Binding an exposed strand edge with a minibinder

An exposed beta-strand edge poses a twofold chemical problem. Its backbone needs hydrogen-bond partners in the proper register, while the surfaces on either side call for side chains matched in shape and polarity. The target here, a regulator of ribonuclease activity B domain-containing protein from Sphingobacteriaceae, presents such an edge between a helix bearing isoleucines and a sheet face that mixes hydrophobic and acidic residues.

Target sequence: MANNSNTFFTTDLYNSEIHLEINEDILDNIYADGIKSEEKLPIEFVFITDNEQKAILFKNSLLLQFPTYSKIAAEKSDDLWDIQGITHPIEMSLNEINNWNQIMWDFGYQYDCQLDGWQVGT

Starting binder, 68 residues: PPKLFTVYAGKAFTVEIEARDQHTVIYEGERTIARYDEKGEVLEAKDEEQRQSFSFIHKMAMFWLANQ

All structures and outcomes described here are computed predictions, plausible but untested by experiment.

The binder's first strand runs along the edge, with K3, F5 and V7 making backbone hydrogen bonds to target T122, V120 and W118, respectively. Its helix lays F56, K59, M60, F63, W64 and N67 across the target's sheet. Each variant is made from the running best, initially this starting design, and compared with it. Residues belong to the binder unless labelled as the target's.

Predicted binding strength for the F63M+W64R variant seems level with the running best. On the binder helix, methionine keeps the contact with target Q84 but gives up the ring's reach to target E44, G85 and I86. Arginine replaces tryptophan's packing against target E44 with a salt bridge. Gain and loss may cancel, and neither mutation is kept.

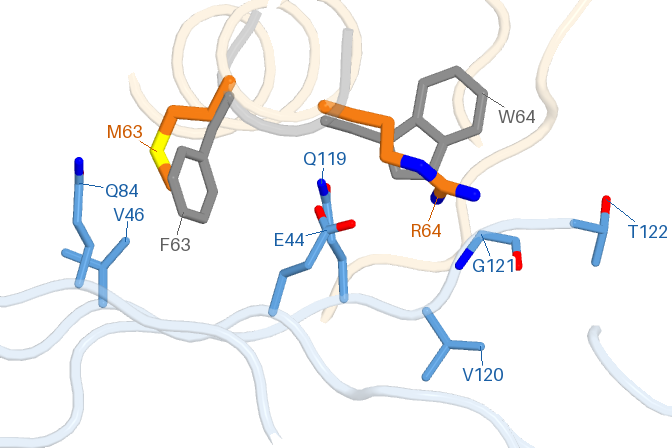
F63M+W64R near target E44, Q84 and G121, with old side chains gray, new ones orange and target residues blue. The close-ups each come from a single predicted structure, whose polar contacts are dashed; some don't hold up in repeat predictions, and the text doesn't count them.

When A9G+T32S is introduced, modelled binding improves. Loop position 9 only grazes target D116 before and after, and position 32, in the fourth strand, makes no lasting target contact. Glycine may ease the loop's geometry, but the contacts do not explain the gain. Both mutations are carried forward.

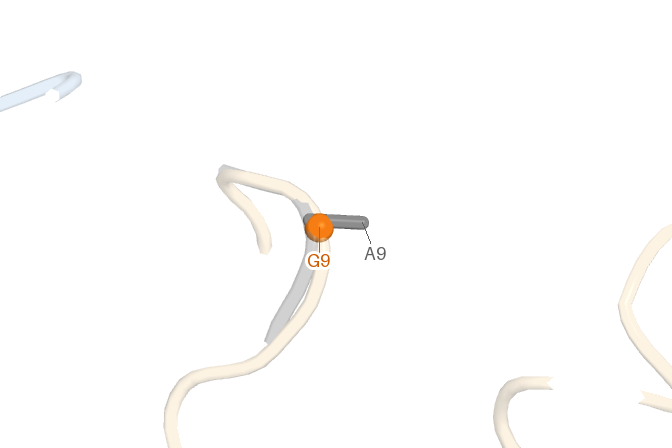
A9G, with no target residue close enough to be drawn.

The computed affinity conferred by Y8M roughly equals that of the running best. Tyrosine in the first strand rests against target D116, and methionine touches both target D116 and G117. The aromatic ring seems dispensable, but replacing it brings no advantage, so Y8 stays.

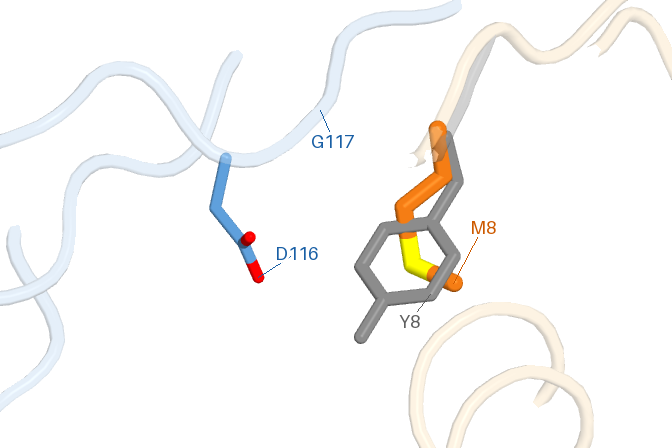
Y8M beside target D116 and G117.

The predicted verdict on T6I is reduced binding. Threonine in the first strand both leans on target Q119 and hydrogen-bonds to it. Isoleucine, also beta-branched, preserves the packing but has no hydroxyl. The missing bond probably accounts for the cost in this setting, and T6 is retained.

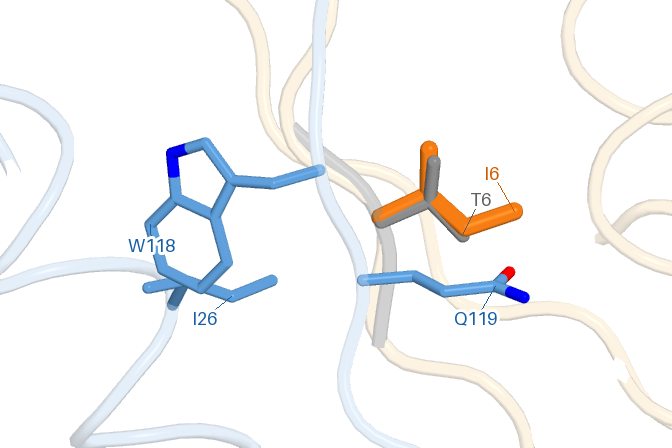
T6I with target I26, W118 and Q119.

F63L+N67D appears, in the model, to improve binding. Leucine retains only target Q84 from the phenylalanine's broad footprint. One helical turn along, aspartate forms a salt bridge with target K71, although it also approaches the like charge of target E44. The new ion pair is a tempting explanation, but this variant cannot apportion credit. Both mutations join the running best.

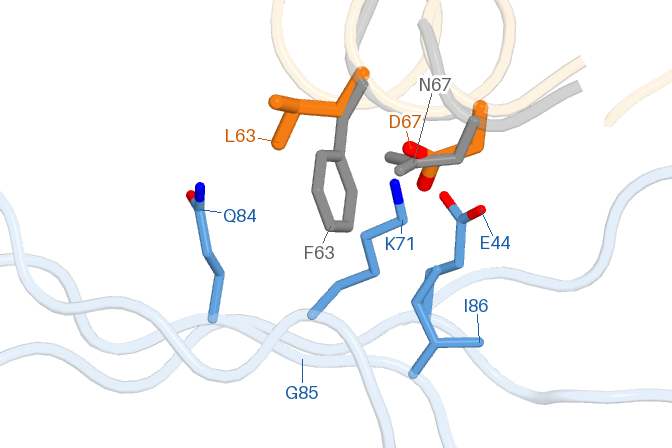
F63L+N67D among target E44, K71, Q84 and I86.

Computed binding strength for the D67N variant seems level with the running best. This reversion removes both the bridge to target K71 and the repulsion from target E44, leaving a neutral amide against target K71 and I86. The two electrostatic effects may offset each other, which suggests that the bridge alone does not explain the preceding gain. D67 remains.

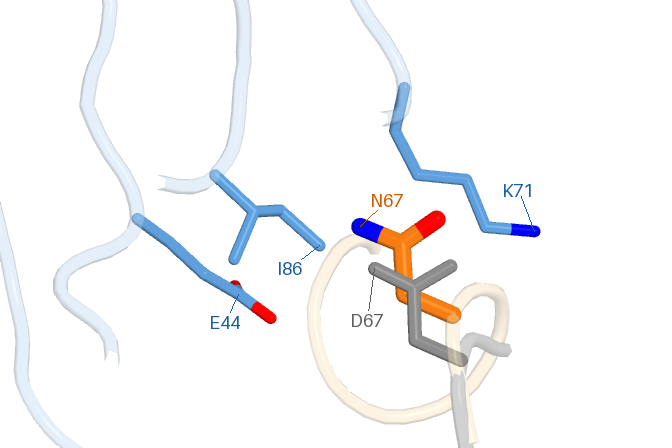
D67N with target E44, K71 and I86.

When L4N+F56Y is introduced, predicted binding is greatly weakened. In the first strand, position 4 becomes polar and shifts its contact from target G121 to target Q119. On the helix, tyrosine stays against target D116 and G117 but loses target V46, perhaps because its hydroxyl is hard to accommodate. Either mutation could be responsible, and both are discarded.

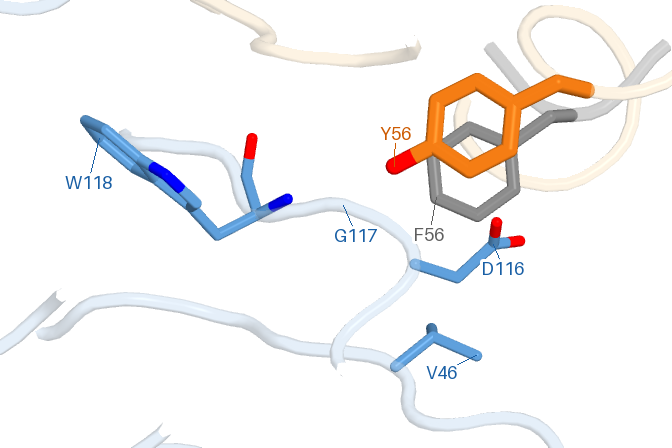
F56Y beside target V46, D116, G117 and W118.

The expected affinity conferred by T6I+Q52E trails that of the running best. Helix position 52 has no persistent target contact as either amide or acid, while isoleucine again forfeits the hydrogen bond to target Q119. The result resembles that of T6I alone, and the pair is dropped.

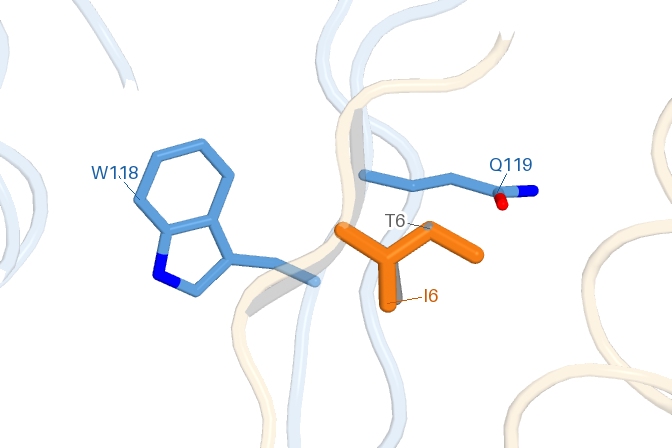
T6I next to target W118 and Q119.

The computed verdict on H23L is improved binding. Neither side chain at this third-strand position engages the target. Elsewhere, L4 moves from target G121 to target Q119, A12 meets target D25, and E41 comes near the like-charged target D78. These shifts offer no clear explanation, and the effect may act through the binder's own fold. H23L is carried forward.

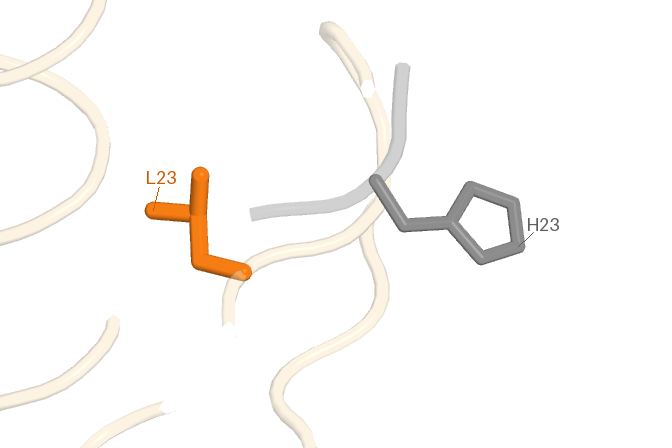
H23L with the old binder laid onto the new pose and no target residue near enough to be drawn.

K3I+L4V is predicted to impair binding severely. Isoleucine keeps the backbone hydrogen bonding to target T122 but cannot form lysine's salt bridge with target D33. Valine still touches target Q119 and adds target G121, while M60 loses target E44. The lost charge is conspicuous, yet either strand mutation could carry the penalty. Neither is kept.

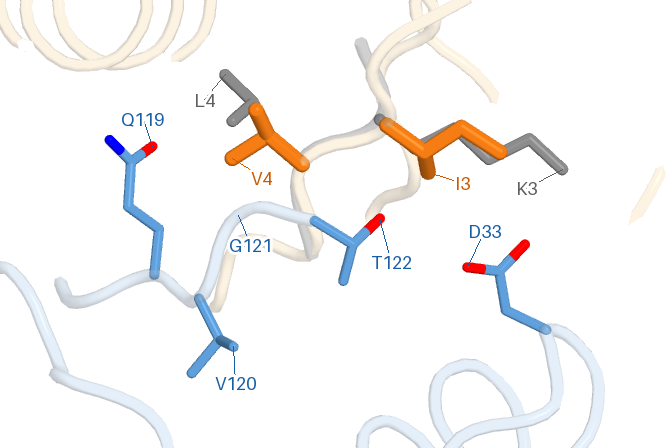
K3I+L4V with target D33, Q119, G121 and T122.

Modelled binding strength for the K3N+F56I variant is far lower than for the running best. Asparagine reduces the salt bridge with target D33 to a hydrogen bond. Isoleucine at 56 loses the ring's hold on target V46, D116 and G117, plausibly because a short, branched side chain cannot reach across this patch. The running best stands.

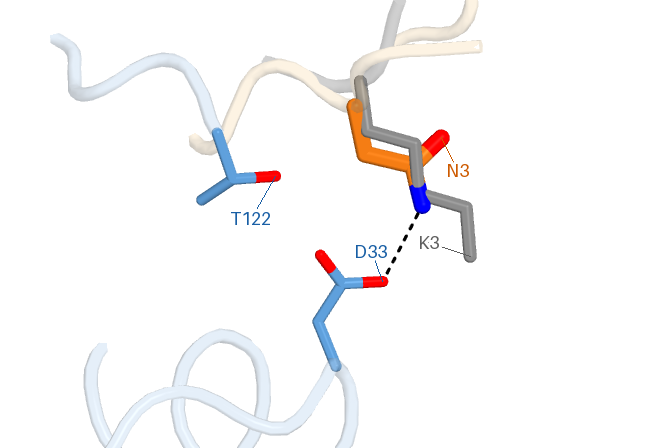
K3N beside target D33 and T122.

When T6I+L63F is introduced, computed binding is essentially unchanged. The hydrogen bond from position 6 to target Q119 disappears, while the restored phenylalanine regains target E44, G85 and I86. Broader packing may compensate for the lost bond, or the present running best may simply tolerate T6I better. The pair is not adopted.

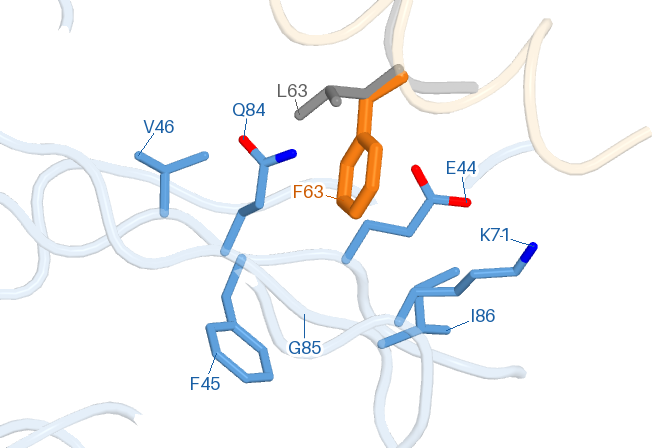
L63F among target E44, Q84, G85 and I86.

The predicted affinity conferred by G9N+F56I falls far behind that of the running best. Asparagine in the loop, like glycine, merely brushes the target. Isoleucine again loses target V46 and G117 and scarcely reaches target D116. Two large losses sharing F56I implicate removal of the ring, although neither isolates it. G9 and F56 stay.

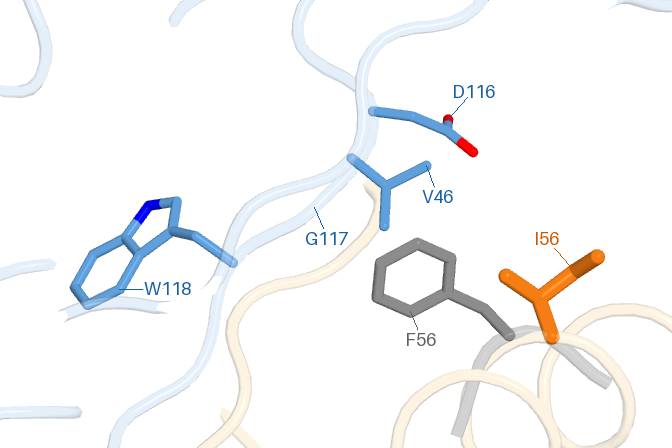
F56I with target V46, D116, G117 and W118.

The modelled verdict on K3M+L63R is essentially unchanged binding. Methionine gives up the salt bridge to target D33 while preserving the backbone pairing with target T122, and arginine adds a hydrogen bond to target Q84. Either the bridge matters little or the change at 63 makes up for it. Neither mutation is taken up.

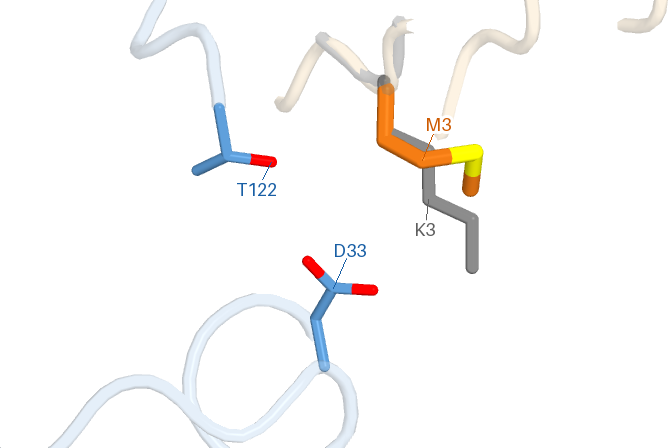
K3M near target D33 and T122.

L4V appears, in the model, to impair binding sharply. Valine touches target Q119 just as leucine does, but along the binder helix M60 loses target E44 and L63 loses target Q84. Leucine's shape may help seat strand and helix together, although the local contacts do not show how. L4V alone could thus account for the result of K3I+L4V. L4 is retained.

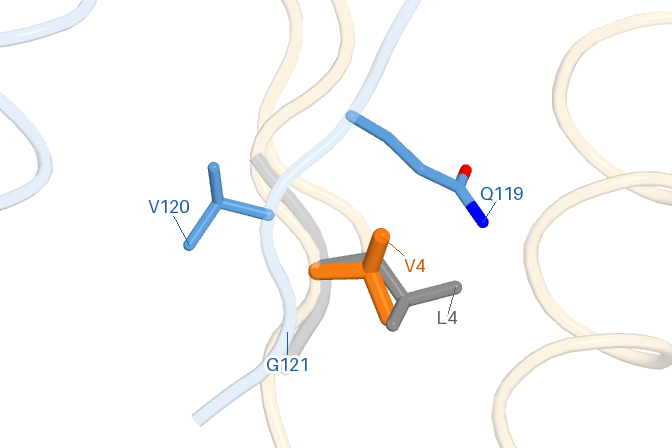
L4V against target Q119, V120 and G121.

Expected binding strength for the T6I+D67N variant seems level with the running best. The hydrogen bond from position 6 to target Q119 and the salt bridge to target K71 both go, as does the repulsion from target E44. The penalty for T6I evidently depends on the surrounding sequence, in a way the contacts leave unexplained. The running best is unchanged.

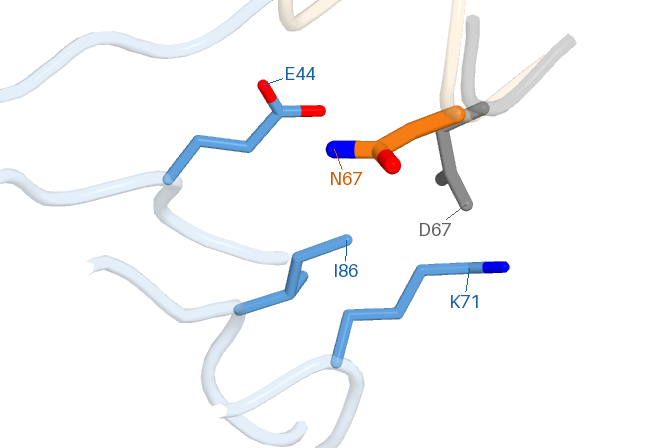
D67N beside target E44, K71 and I86.

When F56W+D67S is introduced, predicted binding is much weakened. Tryptophan still covers target V46 and G117 and hydrogen-bonds to target D116, but T6 loses its bond to target Q119 and M60 parts from target E44. Serine at 67 falls out of contact. The larger ring may disturb its neighbours, though serine's share is unknown. Both are set aside.

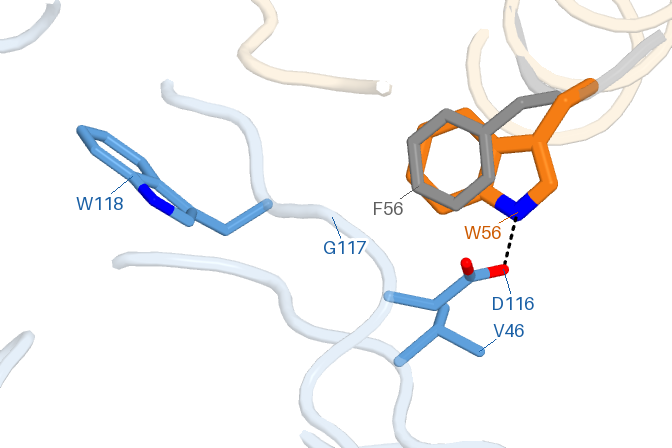
F56W among target V46, D116, G117 and W118.

The computed affinity conferred by V7W+K59W lies far below that of the running best. Tryptophan at strand position 7 keeps valine's contacts and adds target I22, D116 and G117, but F5 loses target I26 and A12 loses target I22, which suggests crowding. On the helix, tryptophan at 59 exchanges a salt bridge with target D82 for contact with target V46 and Q84. Either change may be costly, and neither is kept.

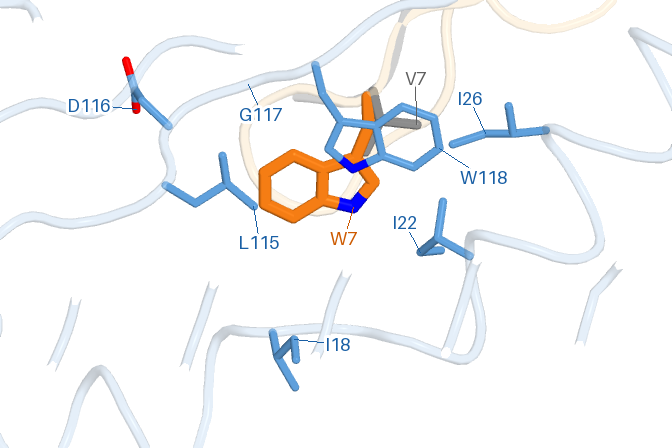
V7W with target I22, I26, D116, G117 and W118.

The predicted verdict on E41Y is little change in binding. Tyrosine removes a negative charge from a binder loop near target D78 and makes only glancing contact there. The repulsion is probably weak, as is common between charges exposed to water, and E41 stays.

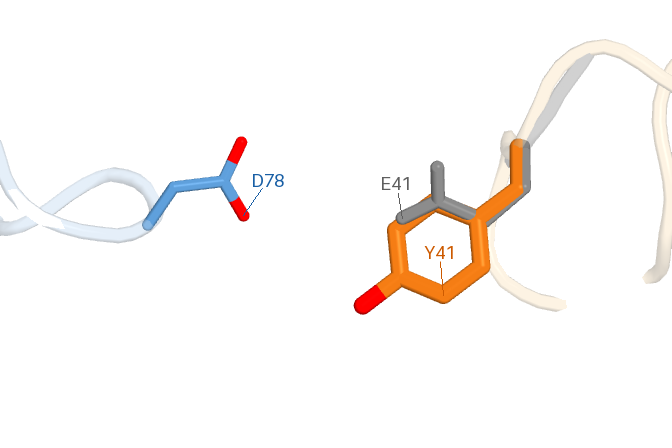
E41Y near target D78.

The best design overall carries A9G+H23L+T32S+F63L+N67D. It is predicted to bind far better than the starting design, and its interface is modelled with confidence.

Final sequence: PPKLFTVYGGKAFTVEIEARDQLTVIYEGERSIARYDEKGEVLEAKDEEQRQSFSFIHKMAMLWLADQ

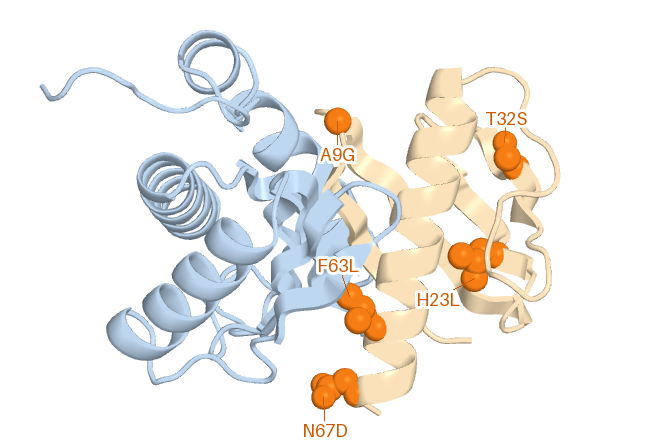
The final complex, with the target pale blue, the binder pale orange and side chains that differ from the start as orange spheres.

The predictions favor a binder that pairs a strand with target W118, V120 and T122, turns hydrophobic F5, V7 and A12 toward the target's helix, and covers target V46 with F56 and M60. Leucine at 4 is the most directly supported requirement. Phenylalanine at 56 also seems important, since every variant replacing it fares far worse, though each carries a second mutation. Threonine is the safer choice at 6, where it can hydrogen-bond to target Q119. Compact V7 and a lysine at 59 facing target D82 are preferred to a pair of tryptophans.

Positions 3, 8, 41, 63, 64 and 67 accept some different side chains, at least in the combinations tried. The predicted gains come from L63 with D67 on the helix, and from G9 with S32 and from L23, which have little or no target contact. The models argue against valine at 4, against smaller, larger or more polar replacements for F56, and against adding bulk simply to touch more of the target.